# Reading substitutions in a nanobody against a winged helix regulator

The target is a winged helix-turn-helix transcriptional regulator from an Armatimonadota bacterium, possibly a single domain of the protein: MNTETVERVASLFGALSNPTRILIVREIIKEPLNVTAVTERLQIGQSSASQHLAVLERVGLIKVTRSGTSRIYEVRGPRVAKMVDTAEEFCIVHGLRGVPDATEMPEDV

The starting binder is a 113-residue nanobody (VHH): EVQLVESGGGVVQPGGSLRLSCVASRILSSDNLMAWYRQTPGNQRDWLATIVGDRIKFYADSVKGRFTVSRDNAKNTVYLQMNSLRPEDTALYYCRDNDRGYWGQGTLVTVSS

Here is the predicted structure of the unmutated complex.
Amino acid sequence: MNTETVERVASLFGALSNPTRILIVREIIKEPLNVTAVTERLQIGQSSASQHLAVLERVGLIKVTRSGTSRIYEVRGPRVAKMVDTAEEFCIVHGLRGVPDATEMPEDV
Amino acid sequence: EVQLVESGGGVVQPGGSLRLSCVASRILSSDNLMAWYRQTPGNQRDWLATIVGDRIKFYADSVKGRFTVSRDNAKNTVYLQMNSLRPEDTALYYCRDNDRGYWGQGTLVTVSS
Repeated sequence: MNTETVERVASLFGALSNPTRILIVREIIKEPLNVTAVTERLQIGQSSASQHLAVLERVGLIKVTRSGTSRIYEVRGPRVAKMVDTAEEFCIVHGLRGVPDATEMPEDV
Repeated sequence: EVQLVESGGGVVQPGGSLRLSCVASRILSSDNLMAWYRQTPGNQRDWLATIVGDRIKFYADSVKGRFTVSRDNAKNTVYLQMNSLRPEDTALYYCRDNDRGYWGQGTLVTVSS
């Protein structure tokens, strides 16, 4: 993996390092949404929703279509759902045992 | 408060067509995100189609190519044209104003011979 790709992957995970942004992505995986629908579903303020959506869009996890004053967000592609599902499955498996995965602990690799 | 009233449901044979209408009690913004869903007993509502304005449309894979969403802002109405209907399309169909979270009461579509 070259240096440019490493930096892009790190930025992508940085966007997902926030619980609210994970929940937003999971809602948009179900169907395209605008800012107002996101605020309603997550029970967050419009300014907060807009900021989170901008972060997700900047790294390419979601894409925007403009219609008048509205912005409609949808996931970039099916790999977004796969990524989030894999991370959730990983946490469930290792969280059920109550310990970190030993292979994760060698972050010194 | 916005009330949404769906209509156009009924009984139709497989391969048939129906056109559903969703009339809003108040003027909808041209930028409102309006959507159609369906529900069978014991299941969650499944998203089918979304329209923003009169041109921007999204479809679930299960209905793409068979269903068409459209909108007539002068009549405050959103339509769902359903073609090539199958028995598995039997459900209660809802429209929703996703900007405000309002639901209609639903219209029943039954596809059976």

The site spans three kinds of target structure. Helices supply K30, T36, A37, E40 and R41. Loops supply the stretch E31, P32, L33 and N34, along with G68, and strands supply T65, R66, S67, S70, I72 and E74. Residues are numbered sequentially along each chain, so nanobody positions do not follow an antibody numbering scheme.

Every structure and outcome here is a computed prediction, and real binding may differ. Each trial is made from, and compared with, the best design so far, called the reference. The first reference is the starting nanobody, which the model cannot place on the target with confidence.

## 1. D99F

D99F, in the binder's CDR3, gives a poorer predicted binder. A small acidic side chain becomes a large aromatic one, and the nanobody's position is uncertain both before and after. That leaves no dependable contacts to explain the decline, and the starting design remains the reference.

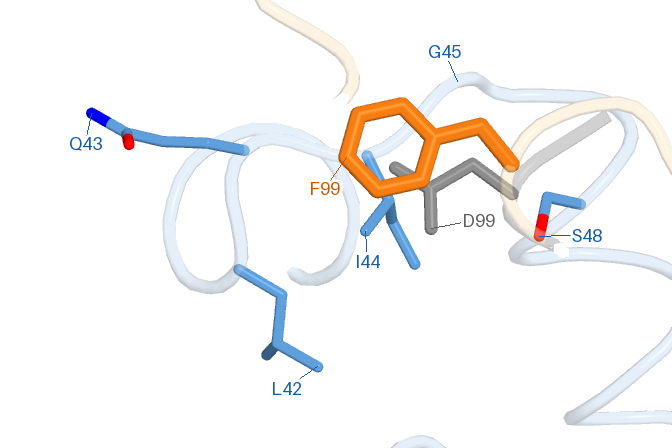
D99F near target L42, Q43, I44, G45 and S48, with the old binder laid onto the new pose; close-ups show the old side chain in gray, the new one in orange and target residues in blue. Each close-up shows one of several predicted models, with close polar atoms joined by dashes; some don't hold up in repeat predictions, and the text doesn't count them.

## 2. T50N

With T50N in CDR2, the nanobody is a poorer predicted binder. Asparagine keeps the position polar but replaces threonine's branched side chain with an amide. Neither version settles reliably on the target, so contacts cannot say why this hurts. T50 stays.

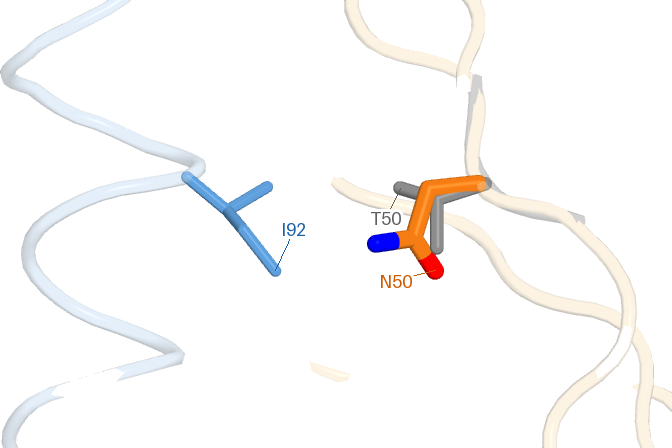
T50N and target I92, with the old binder laid onto the new pose.

## 3. D99N

D99N makes a better predicted binder. The nanobody now takes up a well-defined position, with its N99 resting against T36 in a target helix. Asparagine is nearly the same size and shape as aspartate but carries no charge. Since the site includes acidic residues such as target E40, shedding a negative charge may ease the approach. Phenylalanine also removed that charge without helping, so a modest, polar side chain seems to matter too. This design becomes the reference.

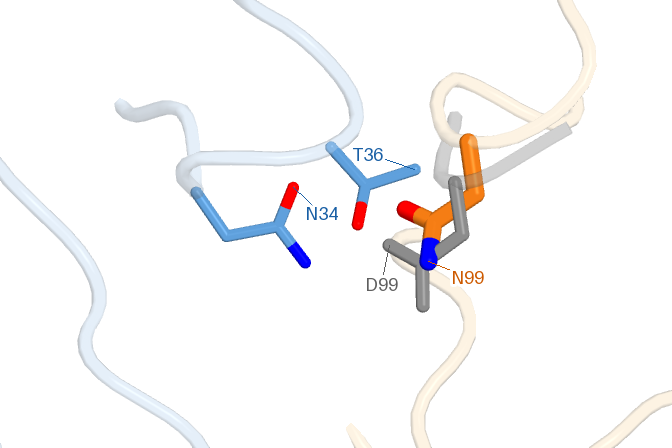
D99N beside target N34 and T36.

## 4. L33F + G101R

The pair L33F + G101R yields a far poorer predicted binder. In the reference, binder L33 in CDR1 lies against the target's own L33 and N34, while G101 in CDR3 only grazes target E40. After the change, no reliable binding position remains. Both substitutions add bulk, and arginine also removes glycine's backbone freedom. Either could be responsible, and neither is kept.

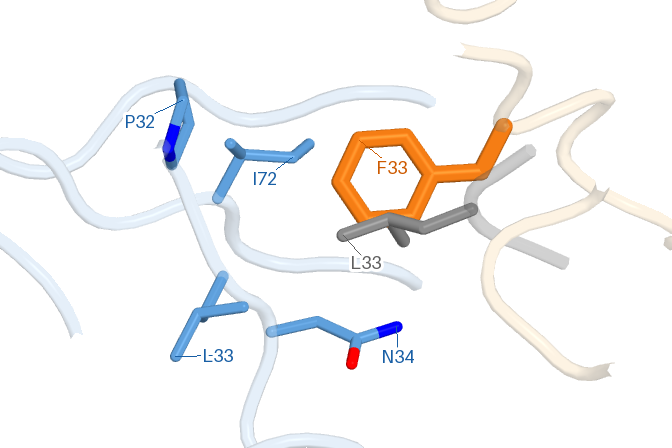
L33F with target P32, L33, N34 and I72.

## 5. D31E + N99M

Combining D31E + N99M produces a much poorer predicted binder. Beforehand, D31 in CDR1 brushes target N34 and S70, and binder N99 leans on target T36. Afterwards the model can no longer place the nanobody with confidence. One substitution lengthens an acid and the other trades an amide for a longer, hydrophobic chain, but this trial alone cannot separate their effects. The reference is unchanged.

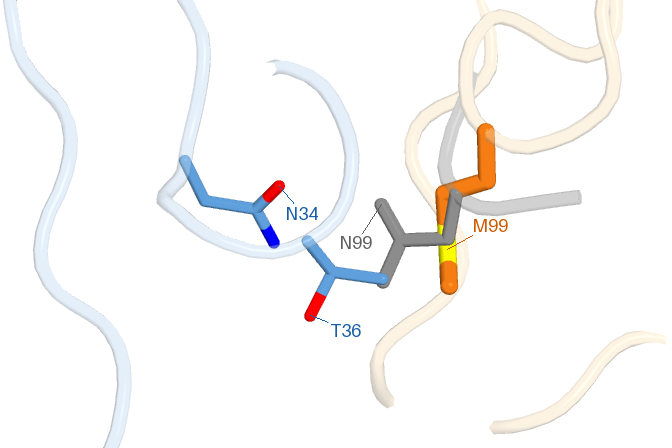
N99M beside target N34 and T36.

## 6. R96S

R96S leaves the nanobody a far poorer predicted binder. The reference's R96, in CDR3, forms a salt bridge with target E40, although it also sits near the like charge of target R41. Serine has neither the reach nor the charge for such a bridge, and the binding position becomes uncertain. A long, positive side chain facing the target's acids appears to be worth the nearby repulsion, so R96 is retained.

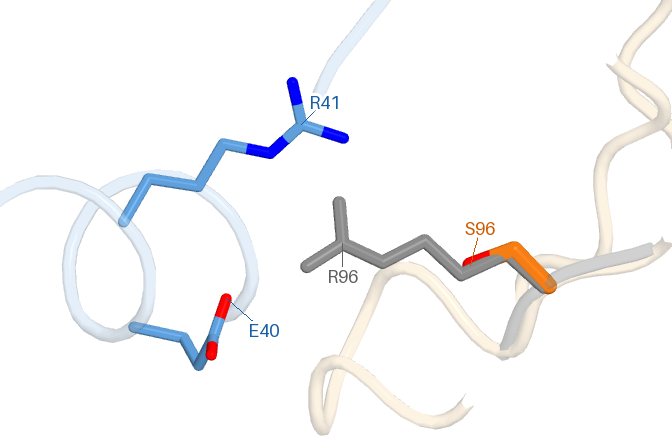
R96S with target E40 and R41, the variant laid onto the earlier design's pose.

## 7. D31E

On its own, D31E is about as good a predicted binder as the reference. Binder D31 has only glancing contact with target N34 and S70, whereas the longer glutamate reaches target T69 and forms a hydrogen bond. The new bond brings no clear gain, and D31 stays.

This result helps interpret trial 5. Because D31E is tolerated alone, the loss there probably comes from N99M, or from the two acting together.

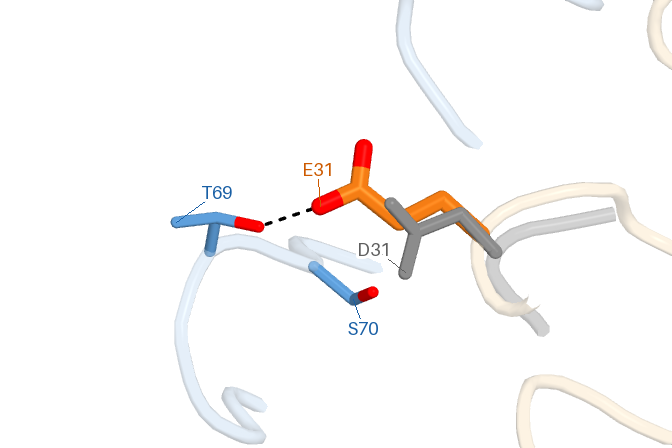
D31E near target T69 and S70.

## 8. V52S

Making V52S in CDR2 results in a better predicted binder. The valine packs against target I72, while the serine instead forms a hydrogen bond with target S67. Two other contacts appear: binder L33 now packs against I72, and binder D54 hydrogen-bonds to the backbone of target G68.

A small hydroxyl side chain plausibly suits this polar stretch of strand and lets CDR2 settle against it. The hydrophobic I72 still has a partner, now supplied by CDR1. V52S joins D99N in the reference.

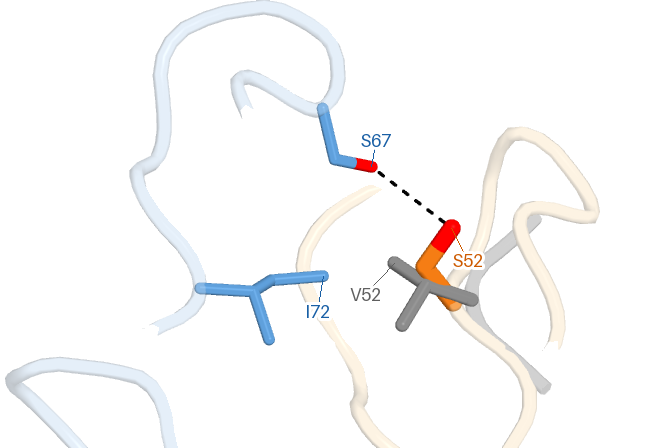
V52S with target S67 and I72.

## 9. N32S + N98S

Together, N32S + N98S give a better predicted binder. Binder position 32, in CDR1, has no persistent target contact as either residue. In CDR3, N98 hydrogen-bonds to target E31 and R41. The shorter S98 keeps the bond to E31 and engages R41 through a backbone hydrogen bond.

The rest of the interface shifts as well. Binder D31 gains a hydrogen bond to target N34, D54 packs against target S67, and F58 packs against target T65. In exchange, binder Y37 loses its hydrogen bond to target R41, I56 leaves target T65, and R96 gives up its salt bridge with target E40.

This looks like a small reseating of the whole nanobody. Position 98 is the one touching the target, but position 32 could influence the shape of CDR1, so neither substitution can take the credit alone. Both are carried into the new reference.

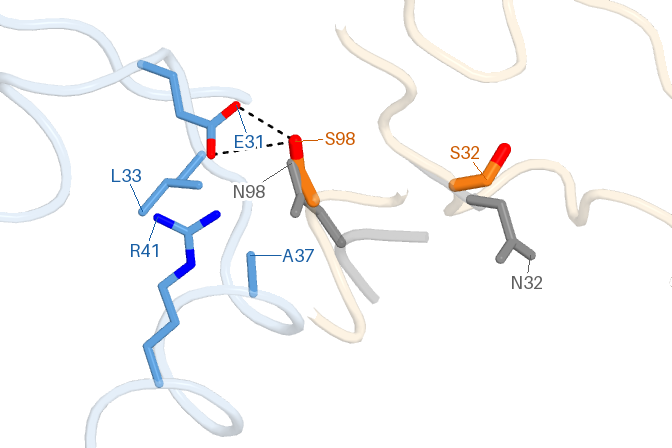
N98S and N32S, with target E31, L33, A37 and R41.

## 10. A35R + F58T

A35R + F58T makes for a much poorer predicted binder. In the reference, A35 in CDR1 makes marginal contact with target E31, and F58 in CDR2 spreads across target P32, T65, I72 and E74. The variant has no dependable binding position. Threonine is unlikely to cover the surface that the aromatic ring does, and arginine may not fit where alanine sits, despite the attractive acid nearby. The two effects cannot be told apart, and both substitutions are dropped.

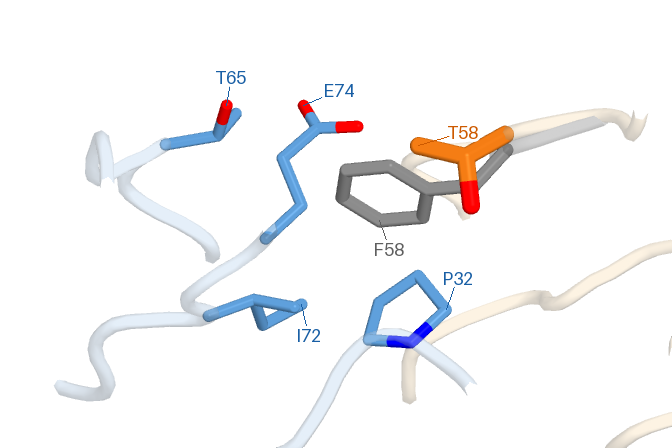
F58T with target P32, T65, I72 and E74, the variant laid onto the earlier design's pose.

## 11. G53A

G53A, in CDR2, is neither a clearly better nor a clearly poorer predicted binder. Neither glycine nor alanine makes lasting contact with the target here. Elsewhere, binder D31 loses a hydrogen bond to target N34, and D54 stops packing against target S67. Those losses have little apparent cost, which shows that individual contacts can come and go without moving the outcome. The reference keeps G53.

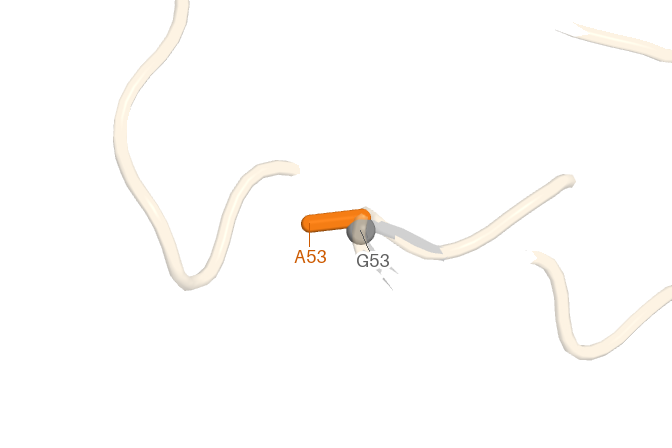
G53A, with no target residue close enough to be drawn.

## 12. L33V

Shortening the binder's leucine with L33V gives a far poorer predicted binder. The leucine packs against target L33, N34 and I72, and with valine the model no longer finds a convincing placement. Valine is also hydrophobic, but it is shorter and branches closer to the backbone, so it probably cannot fill the same space. Leucine's particular shape seems to matter. That would also fit the result with phenylalanine in trial 4, although G101R clouds the comparison. L33 is kept.

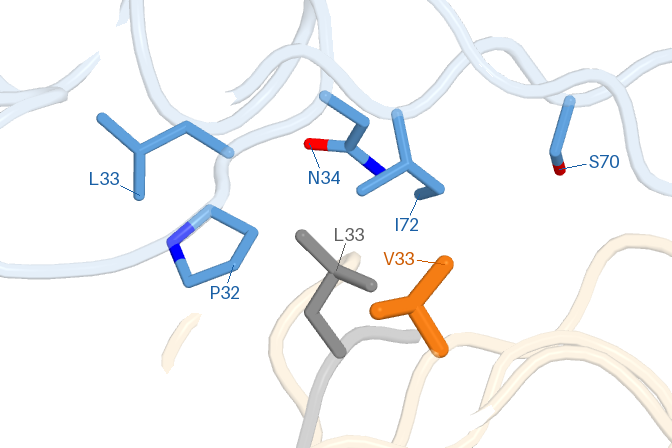
L33V among target P32, L33, N34, S70 and I72.

## 13. I56F

The I56F variant, changed in CDR2, is a much poorer predicted binder. Isoleucine packs against target S67, and phenylalanine touches both S67 and T65. Binder S52 also gains packing against target I72, but D54 loses its hydrogen bond to the backbone of target G68. The larger ring may nudge CDR2 out of its preferred position, though these modest contact changes do not fully explain so large a drop. I56 stays.

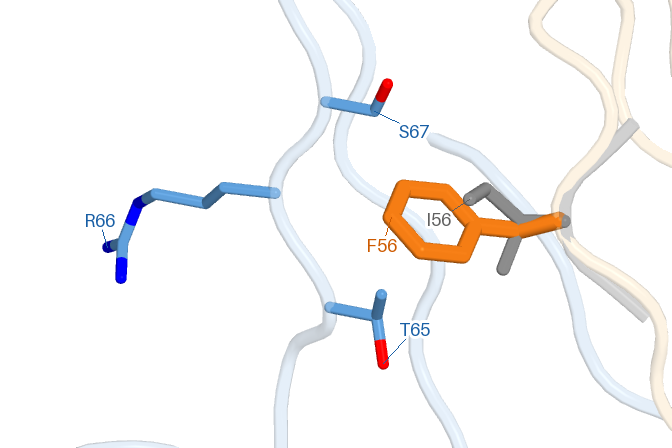
I56F against target T65, R66 and S67.

## 14. S98E

S98E turns the reference into a far poorer predicted binder. Binder S98 has a hydrogen bond to target E31 and a backbone hydrogen bond to target R41, and with glutamate the nanobody's placement becomes unreliable. The longer side chain may crowd this spot, and it would also bring a negative charge close to E31. The substitution is not kept.

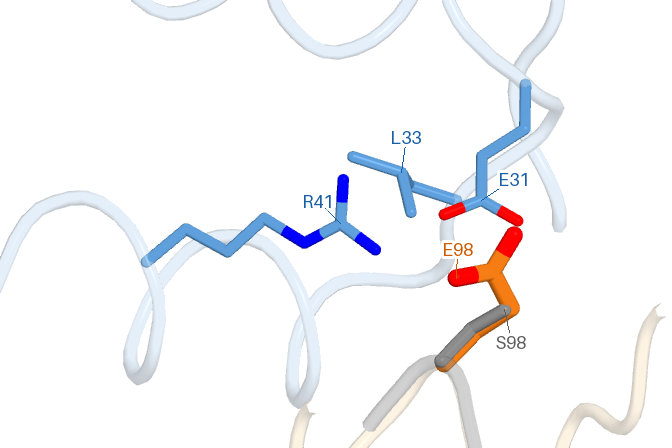
S98E with target E31, L33 and R41, the variant laid onto the earlier design's pose.

## 15. S98R

S98R likewise gives a far poorer predicted binder. Arginine could in principle pair with target E31, but it would also approach the positive target R41. Serine's two hydrogen bonds give way to a complex the model cannot define with confidence. Since both charges fare badly, the shared problem may be length, or any charge between these oppositely charged neighbours. S98 remains.

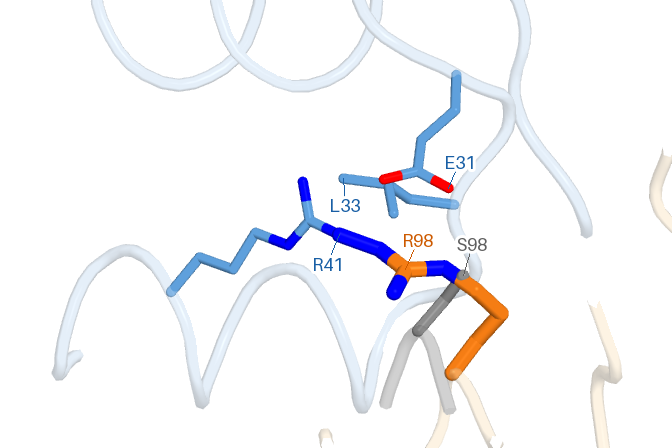
S98R near target E31, L33 and R41.

## 16. D54G + S98F

With D54G + S98F, the design is a much poorer predicted binder, and its position on the target is uncertain. Glycine removes the CDR2 side chain that packs against target S67 and hydrogen-bonds to the backbone of G68. Phenylalanine removes the hydroxyl that bonds to target E31 and adds a bulky ring. Either change could do the damage, and the reference stands.

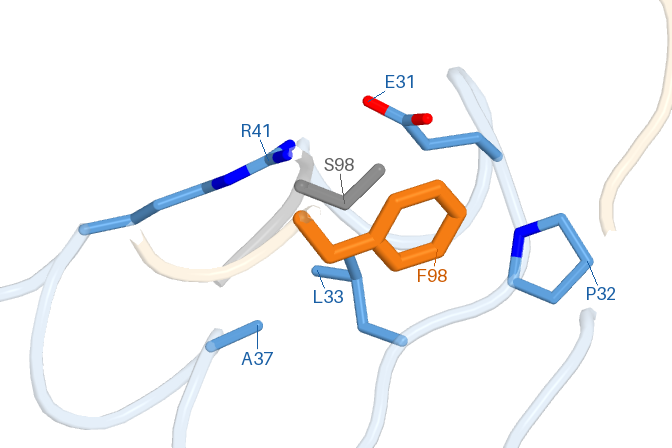
S98F with target E31, P32, L33, A37 and R41.

## 17. S98Y

S98Y is a far poorer predicted binder. Tyrosine keeps a hydrogen bond to target E31, adds one to the backbone of target P32 and packs against target L33, while binder I56 regains contact with target T65. However, serine's backbone bond to target R41 is gone, and binder D31 loses all its hydrogen bonds to target N34 and T36.

The ring seems to win local contacts by displacing CDR1. Tyrosine is uncharged and still has a hydroxyl, so excess size is the simplest explanation shared by the poor results at position 98. It is not adopted.

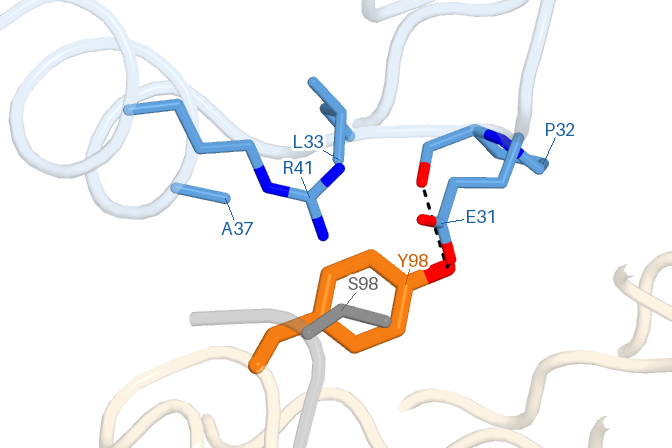
S98Y with target E31, P32, L33, A37 and R41.

## The resulting design and what the target favors

The best design overall is the reference from trial 9, carrying N32S + V52S + N98S + D99N. It is a far better predicted binder than the start, and its interface is modelled with confidence.

Its sequence is: EVQLVESGGGVVQPGGSLRLSCVASRILSSDSLMAWYRQTPGNQRDWLATISGDRIKFYADSVKGRFTVSRDNAKNTVYLQMNSLRPEDTALYYCRDSNRGYWGQGTLVTVSS

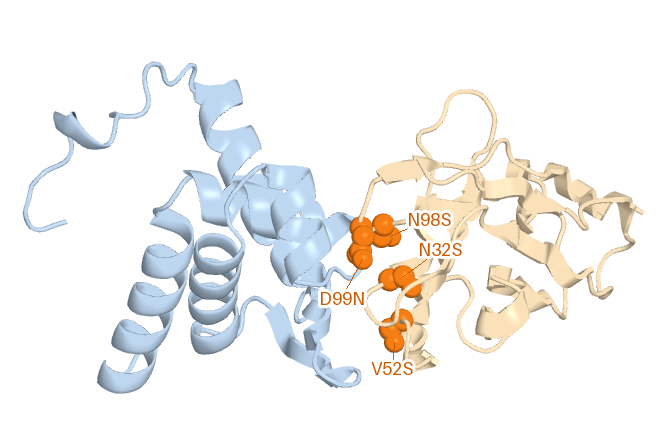
The whole final complex, with the target in pale blue, the binder in pale orange and the side chains that differ from the start as orange spheres.

The predictions favor a binder that surrounds target E31 with polar partners. Binder R96 now forms a salt bridge with it, despite lying near target R41, and S98 and framework Y37 hydrogen-bond to it. Framework W47 packs against target E31 and P32. Neither framework residue was varied, so their importance is untested. Position 96 appears to need a long, positive side chain, and position 98 a small, neutral, polar one. At position 99, against target T36, asparagine is preferred.

Along target L33, N34 and I72, the predictions favor leucine at binder position 33. Nearby, D31 hydrogen-bonds to target N34 and T36, although glutamate was tolerated there in an earlier reference. Against the target's strands, they favor serine at 52 to bond with S67, and isoleucine at 56. Binder D54 bonds to the backbone of target G68, and F58 covers target P32, T65, I72 and E74. Both look worth keeping, though each was changed only as part of a pair.

The changes to avoid are large or charged side chains at binder position 98, an aromatic ring at 56 or 99, a shorter side chain at 33, and loss of the arginine at 96. On this surface the predictions favor compact side chains that fit closely, and extra contacts from a bulky residue do not appear to repay the ones it disturbs.